# Fitting a minibinder to PEA-15

The binder covers a mostly helical surface of astrocytic phosphoprotein PEA-15, where nonpolar side chains lie among charged groups, threonines and a short connecting loop. The binder itself has 94 residues and four helices. Every structure and binding outcome described here is computed rather than measured.

Target sequence: MSEYSSMLSDLSENITNEDLEQLKSACKEDIPEDQSNSITCSRDWFSYLENNDKLAQDDLSYIEHIFEISRRPDLLTRVIEYRTTVLKISEDDEIDTKLTRIPSAKKYKGTNEYSLCVPLLK

Starting binder sequence: PSLEERRRILAELYEELRRAARRYRREGGKANEEALREIYRRVLEVARRMDRAGQLSEQDRRNVRFIRKEVENSEVPPEVMIVLIRFLILLLAQ

A model of the two together, with the target as the first chain:
Amino acid sequence: MSEYSSMLSDLSENITNEDLEQLKSACKEDIPEDQSNSITCSRDWFSYLENNDKLAQDDLSYIEHIFEISRRPDLLTRVIEYRTTVLKISEDDEIDTKLTRIPSAKKYKGTNEYSLCVPLLK
Amino acid sequence: PSLEERRRILAELYEELRRAARRYRREGGKANEEALREIYRRVLEVARRMDRAGQLSEQDRRNVRFIRKEVENSEVPPEVMIVLIRFLILLLAQ
């Protein structure tokens, strides 16, 4: 079993049917309703994401975002462990090419701080 | 602390985290790892104050406990630590 497949298996063992509905709700804008109805387990969800270019063994940023906004640091940690120990992919690749997950709290030249990001899908 | 004061403190810690993480990714090393752990300890103190004030939900308390277990493990990969510190900041800034 590949390390990628093992990571997906570990995630699946920790995603209940209730969790799956919350995860599907978090990506509702990316899944048509008729295809959402066909996603009945976490493996269906991962397969859907793979088939729609939102998940690959070297592109995990989408599920990292979904787990973060769904407040699942346990699932997020498993993905990061795979990404950093097996793939050795840095955060910079994620920043350059991926969804903005958190607006910076950085102030623009002398302005007040901006509020921290609220998860987009909640 | 007031919500406004808390968010200001967390925003500063977030920017410190971003800079410390970039340095660690570029250079590695124990000193840069310790800088990350120092930021974590300051964020954790905010969490402890919020907990004493009754400002954490049960889910938030569970997530804080999970994050502490992972970050305080000496074998945690630094990228996991960085991401979990960031998650903790966001959790507390709500």

Each trial makes one or more swaps in the running best, which is initially the starting binder. Residues belong to the binder unless identified as the target's.

## Trial 1

Does Phe66→Tyr + Glu70→Gln confer improved recognition of the target? No; predicted recognition is essentially unaffected.

On helix 3, Tyr66 still lies against target Pro73 and Asp74, and trades packing for a hydrogen bond at target Thr77. Gln70 removes a negative charge near target Glu81. Both changes look chemically reasonable, yet the starting binder remains the running best.

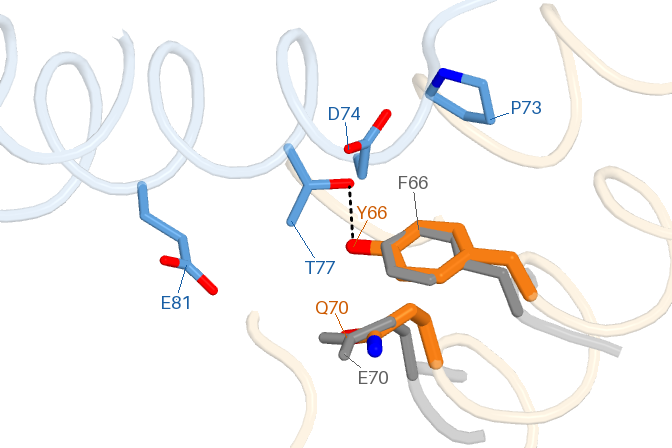
Phe66→Tyr + Glu70→Gln, with old side chains in gray, new ones in orange, and target Pro73, Asp74, Thr77 and Glu81 in blue. Throughout, dashed lines are the polar contacts of just the one model drawn; a bond that most other predictions lack is treated as absent in the text.

## Trial 2

What's the likely effect of Pro77→Gln? A predicted gain in binding.

Pro77, in a loop, only grazes target Thr84. Glutamine hydrogen-bonds to target Thr84 and Thr85, and the binder shifts. The longer side chain probably helps by reaching a stretch of helix that proline leaves almost unused. Gln77 is carried forward.

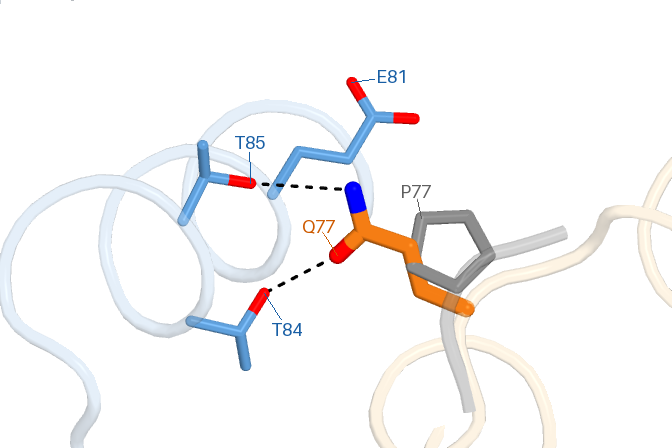
Pro77→Gln beside target Glu81, Thr84 and Thr85.

## Trial 3

Is the Leu17→Phe + Gln77→Pro variant an improvement over the running best for binding the target? No, it's predicted to be on par.

Restoring proline removes the hydrogen bonds to target Thr84 and Thr85. Meanwhile, Phe17 on helix 1 reaches target Ile95, and the shifted binder gains a hydrogen bond from Gln59 to the backbone of target Arg71. Gains and losses may cancel, and neither swap is kept.

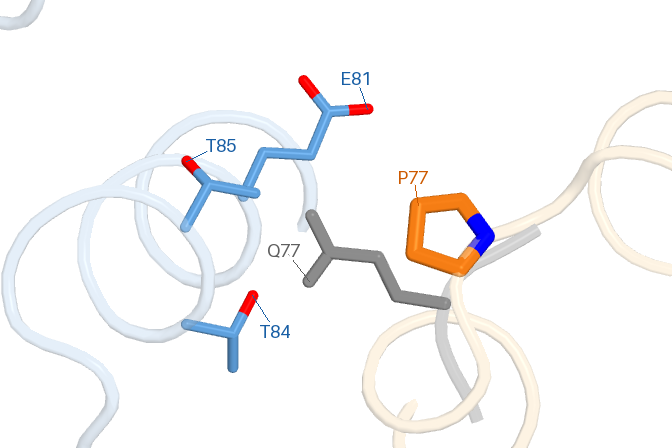
Gln77→Pro beside target Glu81, Thr84 and Thr85.

## Trial 4

Is the Glu4→Ala + Leu44→Tyr variant worth pursuing? Not for binding, which is computed to be about the same.

These positions, on helices 1 and 2, make no consistent contact with the target before or after, which probably explains the result. The binder moves and Leu90 leaves target Val118 without evident cost. The running best stands.

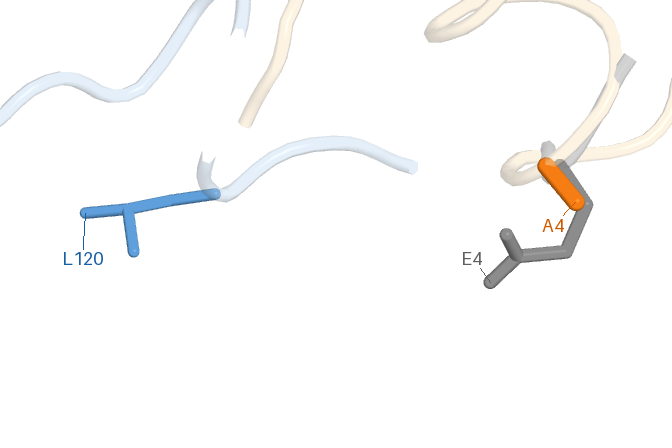
Glu4→Ala, shown with target Leu120.

## Trial 5

Does Ala11→Thr + Leu90→Gln confer improved recognition of the target? No; modelled recognition hardly changes.

Thr11 on helix 1 gains contact with target Leu120. On helix 4, Leu90 rests against target Val118, whereas polar glutamine only brushes that area. One peripheral contact seems to replace another, and the swaps are set aside.

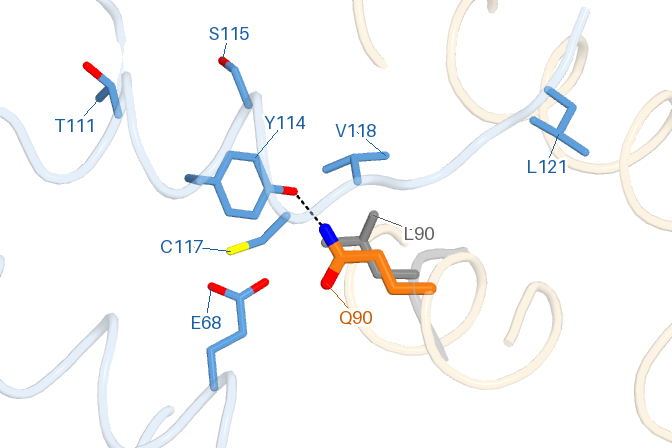
Leu90→Gln amid target Glu68, Tyr114, Cys117 and Val118.

## Trial 6

What's the likely effect of Ala21→Val + Arg22→Tyr + Asn63→His + Leu90→Arg? A large predicted loss in binding.

On helix 1, Val21 stays clear of the target and Tyr22 meets target Leu99. His63 on helix 3 keeps the hydrogen bond to the backbone of target Arg71 but leaves target Pro73. Arg90 forms a salt bridge with target Glu68, while Arg86 loses its own. The arginines may compete for that partner, though no swap is isolated as the cause. None is kept.

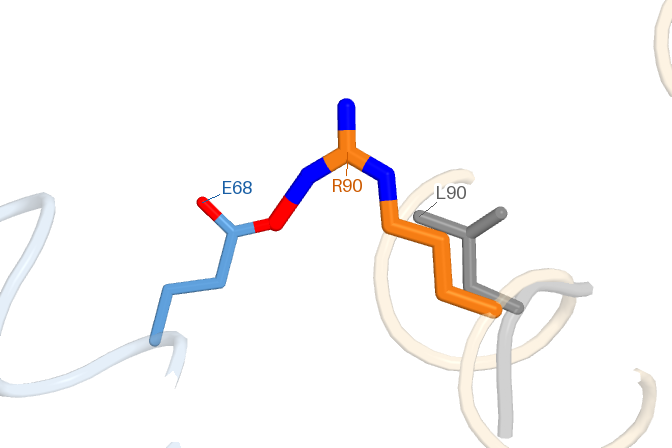
Leu90→Arg near target Glu68, with the old binder superimposed on the new placement.

## Trial 7

Is the Leu10→Phe + Tyr14→Arg variant an improvement over the running best? No, its expected binding is on par.

Position 10 on helix 1 stays out of the interface. Nearby, arginine gives up most of Tyr14's contact with target Leu121, suggesting that this contact contributes little. The running best is unchanged.

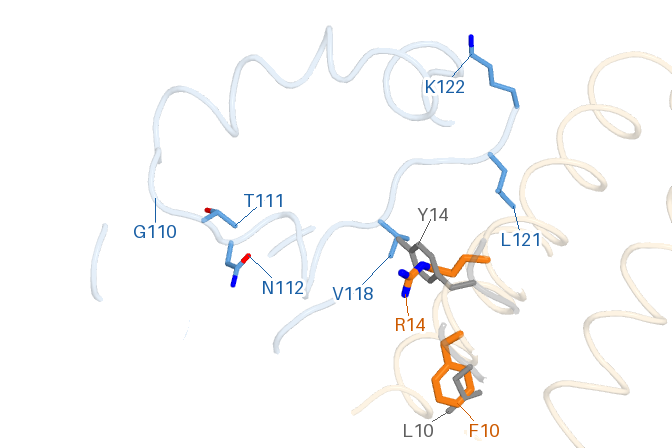
Leu10→Phe + Tyr14→Arg, with target residues including Val118, Leu121 and Lys122.

## Trial 8

Is the Phe87→Leu variant worth pursuing for binding? No, it's predicted to bind far worse.

Phe87 on helix 4 nestles against target Glu68, Arg71 and Pro73. Leucine loses the contact with target Arg71, and the binder shifts. Fresh contacts elsewhere fail to compensate. Since leucine is also hydrophobic, this single swap suggests that the site needs the ring's broad, flat shape. Phe87 stays.

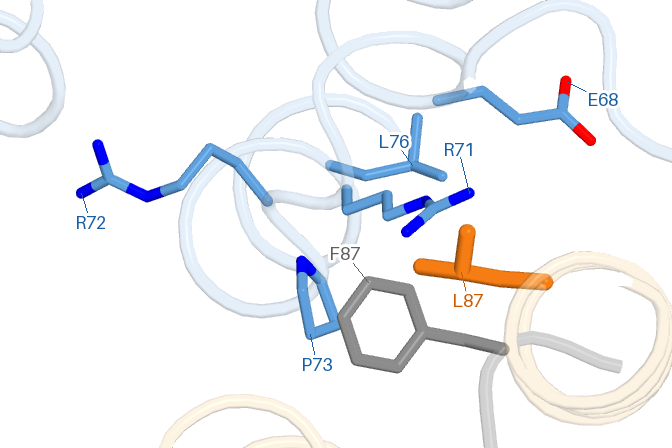
Phe87→Leu among target Glu68, Arg71, Arg72, Pro73 and Leu76.

## Trial 9

Does Gln94→Asn confer improved recognition of the target? No; computed recognition stays much the same.

The binder's last residue hydrogen-bonds to target Arg71, which the shorter asparagine scarcely reaches. A bond at a chain end may be worth little, because such ends tend to be mobile and exposed to water. The swap is not adopted here.

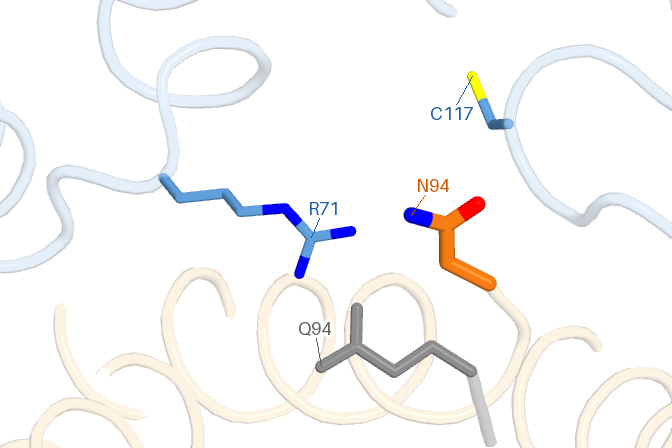
Gln94→Asn near target Arg71 and Cys117.

## Trial 10

What's the likely effect of Tyr14→Ser + Phe66→Ile? A severe loss in predicted binding.

The variant cannot be placed reliably on the target, so its contacts are unknown. Beforehand, Tyr14 touches target Leu121, and Phe66 covers target Pro73, Asp74 and Thr77. Because position 14 tolerates arginine, suspicion falls on replacing the ring at 66 with branched isoleucine, although serine may contribute. Both swaps are dropped.

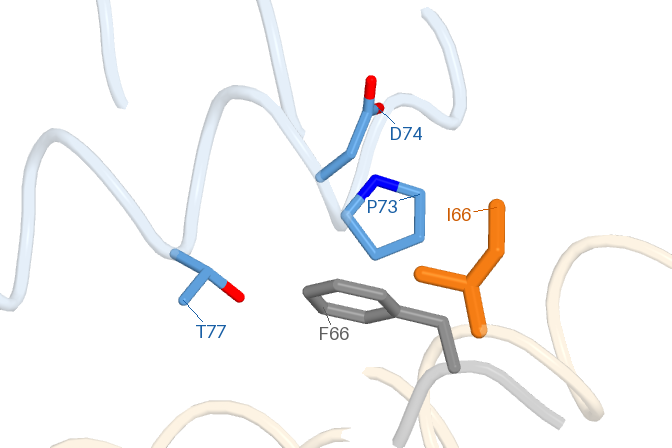
Phe66→Ile, shown with target Pro73, Asp74 and Thr77.

## Trial 11

Is the Arg22→His + Glu70→Gln + Leu84→Tyr + Gln94→Met variant an improvement over the running best? No, it's a long step backward in modelled binding.

His22 and Gln70 make little or no contact, and Met94 gives up the hydrogen bond to target Arg71. Tyr84 on helix 4 gains one to target Thr77, but Gln77 loses its bond to target Thr84, and Glu79 parts from target Ile80 and Arg83. The bulky tyrosine may displace the binder, though it is not tested alone. The running best stands.

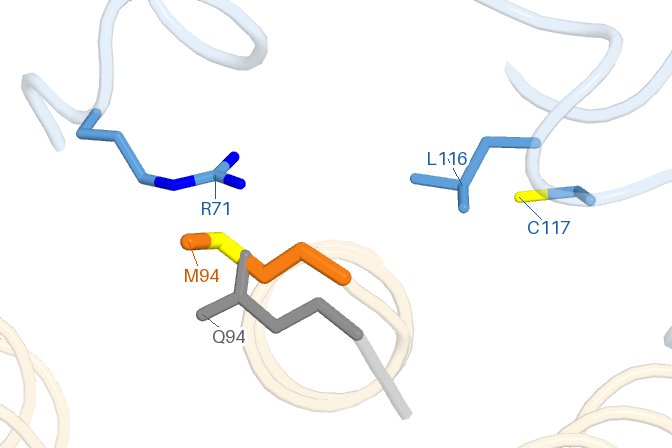
Gln94→Met near target Arg71, Leu116 and Cys117.

## Trial 12

Is the Glu4→Leu + Glu70→Gln + Leu84→Ile + Phe87→Glu variant worth pursuing for binding? No, it's expected to bind much worse.

No dependable bound arrangement emerges. Phe87→Glu is the likeliest cause, since it removes the ring that leucine fails to replace and would bring a negative charge close to target Glu68. The other swaps may share the blame, and all are discarded.

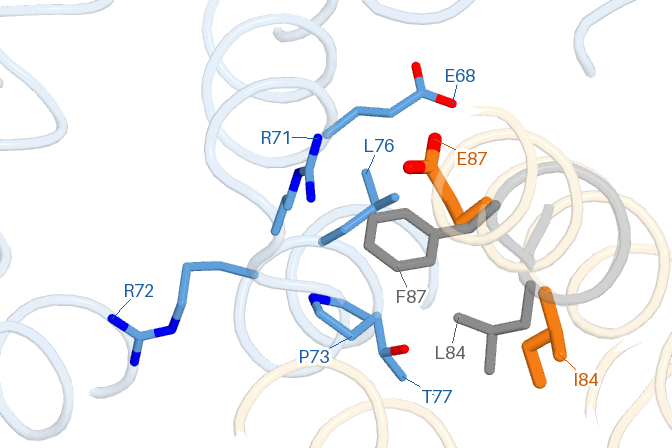
Phe87→Glu + Leu84→Ile, overlaid on the earlier design's placement beside target Glu68, Arg71, Pro73, Leu76 and Thr77.

## Trial 13

Does Arg25→Lys + Arg26→Ala + Phe87→Arg + Leu90→Phe confer improved recognition of the target? No, predicted recognition worsens sharply.

The complex is too uncertain to show new contacts. In the running best, Arg25 on helix 1 forms salt bridges with target Glu91 and Asp92, Arg26 has no regular partner, and Leu90 meets target Val118. Losing Phe87 is again a plausible cause, this time with a positive charge introduced near target Arg71. Nothing is carried forward.

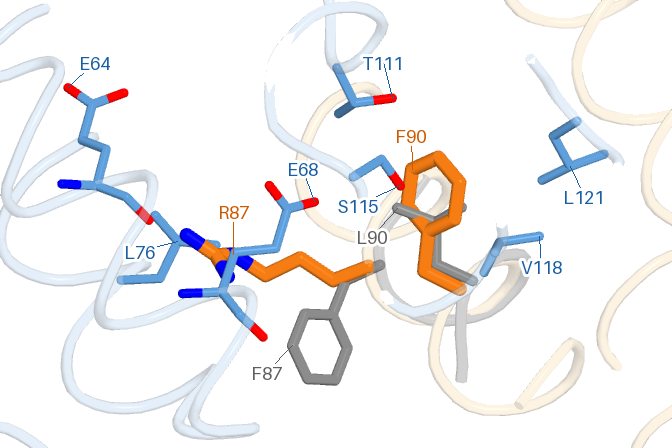
Phe87→Arg + Leu90→Phe, overlaid on the earlier design's placement beside target Glu64, Glu68, Leu76 and Val118.

## Trial 14

What's the likely effect of Arg25→Glu + Phe66→Met + Glu70→Leu + Leu90→Phe? A large loss in computed binding.

Reversing the charge at 25 removes the salt bridges to target Glu91 and Asp92. Met66 holds target Pro73 and Asp74 but loses target Thr77. Leu70 and Phe90 find target Pro73 and Leu116, respectively, while Asn63 loses its grip on target Arg71 and Pro73. The new nonpolar contacts apparently cannot repay these losses, and the swaps are rejected together.

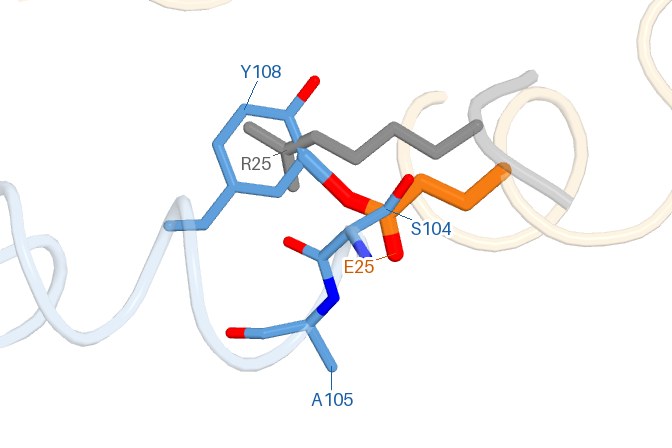
Arg25→Glu with target Ser104, Ala105 and Tyr108, the old binder superimposed on the new placement.

## Trial 15

Is the Gln59→Arg + Val83→Gly + Leu91→Ile + Gln94→Asn variant an improvement over the running best? Yes, predicted binding improves.

Arg59 on helix 3 and Ile91 on helix 4 now press against target Arg71, despite the like charges of the arginines, while Asn94 only skims it. Gly83 surrenders most of valine's contact with target Leu76 and Ile80, and Gln77 loses its bond to target Thr84.

Removing valine may let helix 4 settle differently, as Leu84 now meets target Pro73. Still, the contacts do not clearly explain the gain. All four swaps enter the running best.

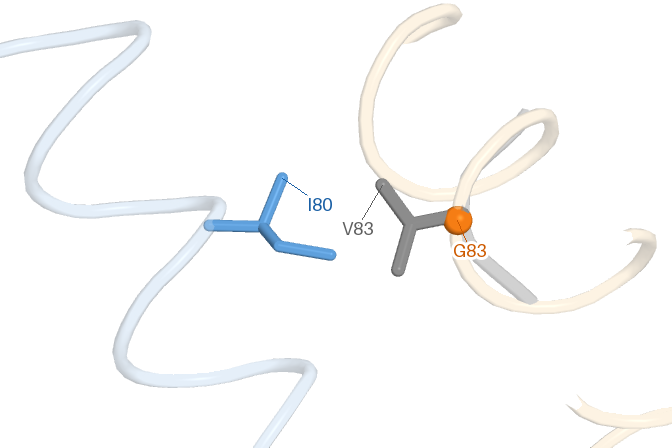
Val83→Gly beside target Ile80, with the old binder superimposed on the new placement.

## Trial 16

Is the Phe66→Tyr variant worth pursuing? Not for binding; the prediction is about level.

As in trial 1, the ring stays against target Pro73 and Asp74, and tyrosine adds a hydrogen bond to target Thr77. That bond may merely repay the cost of taking a hydroxyl out of water. Phe66 stays.

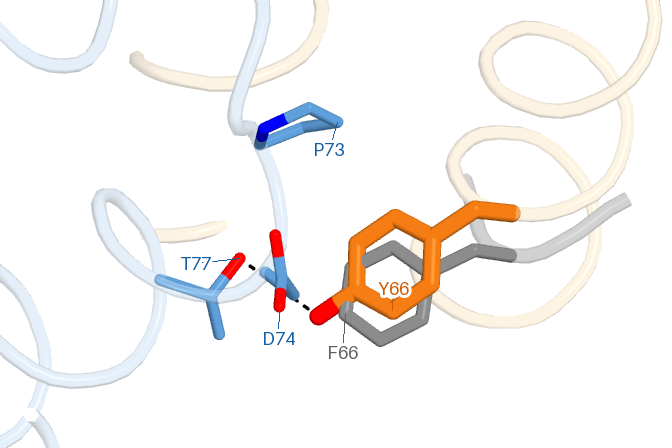
Phe66→Tyr beside target Pro73, Asp74 and Thr77.

## Trial 17

Does Ala11→Glu + Tyr14→Ile + Arg22→Ser + Ile91→Pro confer improved recognition of the target? No; expected recognition is about the same.

On helix 1, Glu11 and Ser22 have no lasting contacts, while Ile14 meets target Leu99. Pro91 stays against target Arg71, although Asp60 loses its salt bridge to that residue. Proline usually disrupts helices but may be tolerated this near the chain's end. The running best is unchanged.

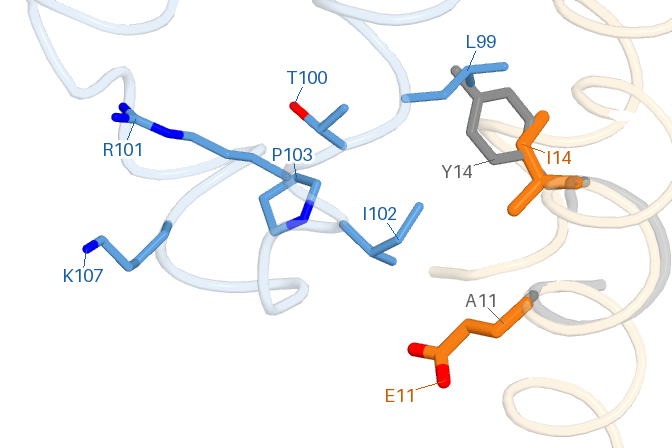
Ala11→Glu + Tyr14→Ile, with target residues including Leu99, Thr100 and Arg101.

## Trial 18

What's the likely effect of Gln77→Leu + Ile91→His? A gain in modelled binding.

Gln77 by now makes only glancing contact, whereas leucine lies against target Glu81 and Thr84, whose carbon atoms can accommodate a nonpolar neighbor. His91 keeps contact with target Arg71, adds target Ile69 and hydrogen-bonds to the backbone of target Glu68. Either swap or both may improve the fit, and both are kept.

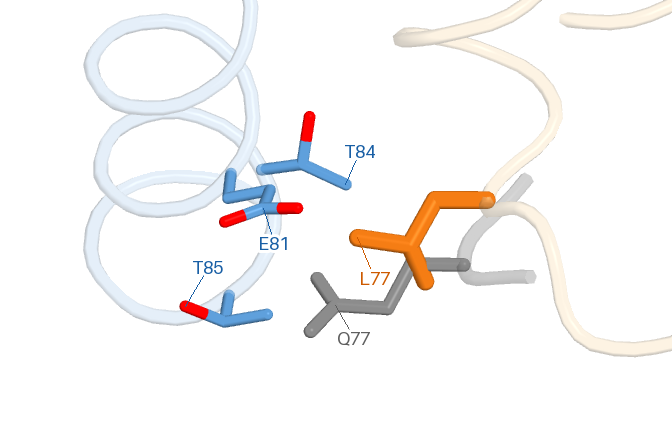
Gln77→Leu beside target Glu81, Thr84 and Thr85.

## The overall best

The design from trial 18 is predicted to bind far better than the start, from which it differs by Gln59→Arg + Pro77→Leu + Val83→Gly + Leu91→His + Gln94→Asn.

Final binder sequence: PSLEERRRILAELYEELRRAARRYRREGGKANEEALREIYRRVLEVARRMDRAGQLSERDRRNVRFIRKEVENSEVLPEVMIGLIRFLILHLAN

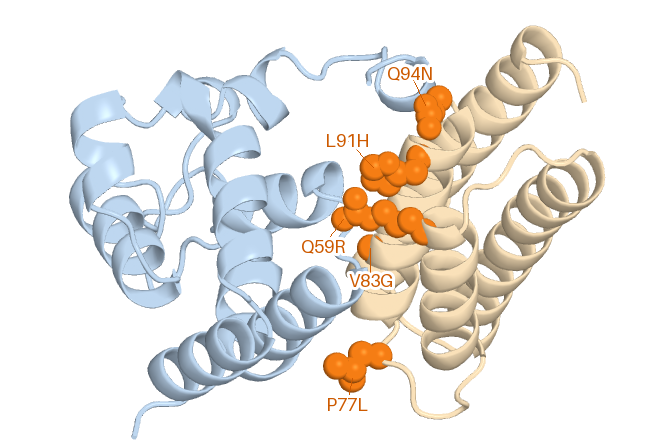
The final complex, with the target in pale blue, the binder in pale orange and side chains that differ from the start as orange spheres.

## What this target wants from a binder

The predictions favor helices 3 and 4 gathered around target Glu68, Arg71 and Pro73. Phe87 has the strongest support, since even leucine is a poor substitute. Position 66 also appears to prefer an aromatic ring, with phenylalanine and tyrosine performing alike. Nonpolar Ile67 and Leu84 flank target Pro73, and Val80 covers target Thr77 and Ile80.

Around this center, the favored design uses polar side chains. Arg59, Asn63 and His91 hydrogen-bond to the target's backbone, while Asp60, Glu79 and Arg86 form salt bridges with target Arg71, Arg83 and Glu68, respectively. Position 77 seems to benefit from a side chain that reaches target Thr84, whether glutamine or leucine. Arg59, Leu77, Gly83 and His91 are supported only as parts of combined swaps.

The predictions argue against shrinking or charging position 87. More tentatively, they disfavor losing the ring at 66, placing tyrosine at 84 or putting arginine at 90. They show no clear reward for remodelling helix 1, and an added hydrogen bond does not by itself promise better predicted binding.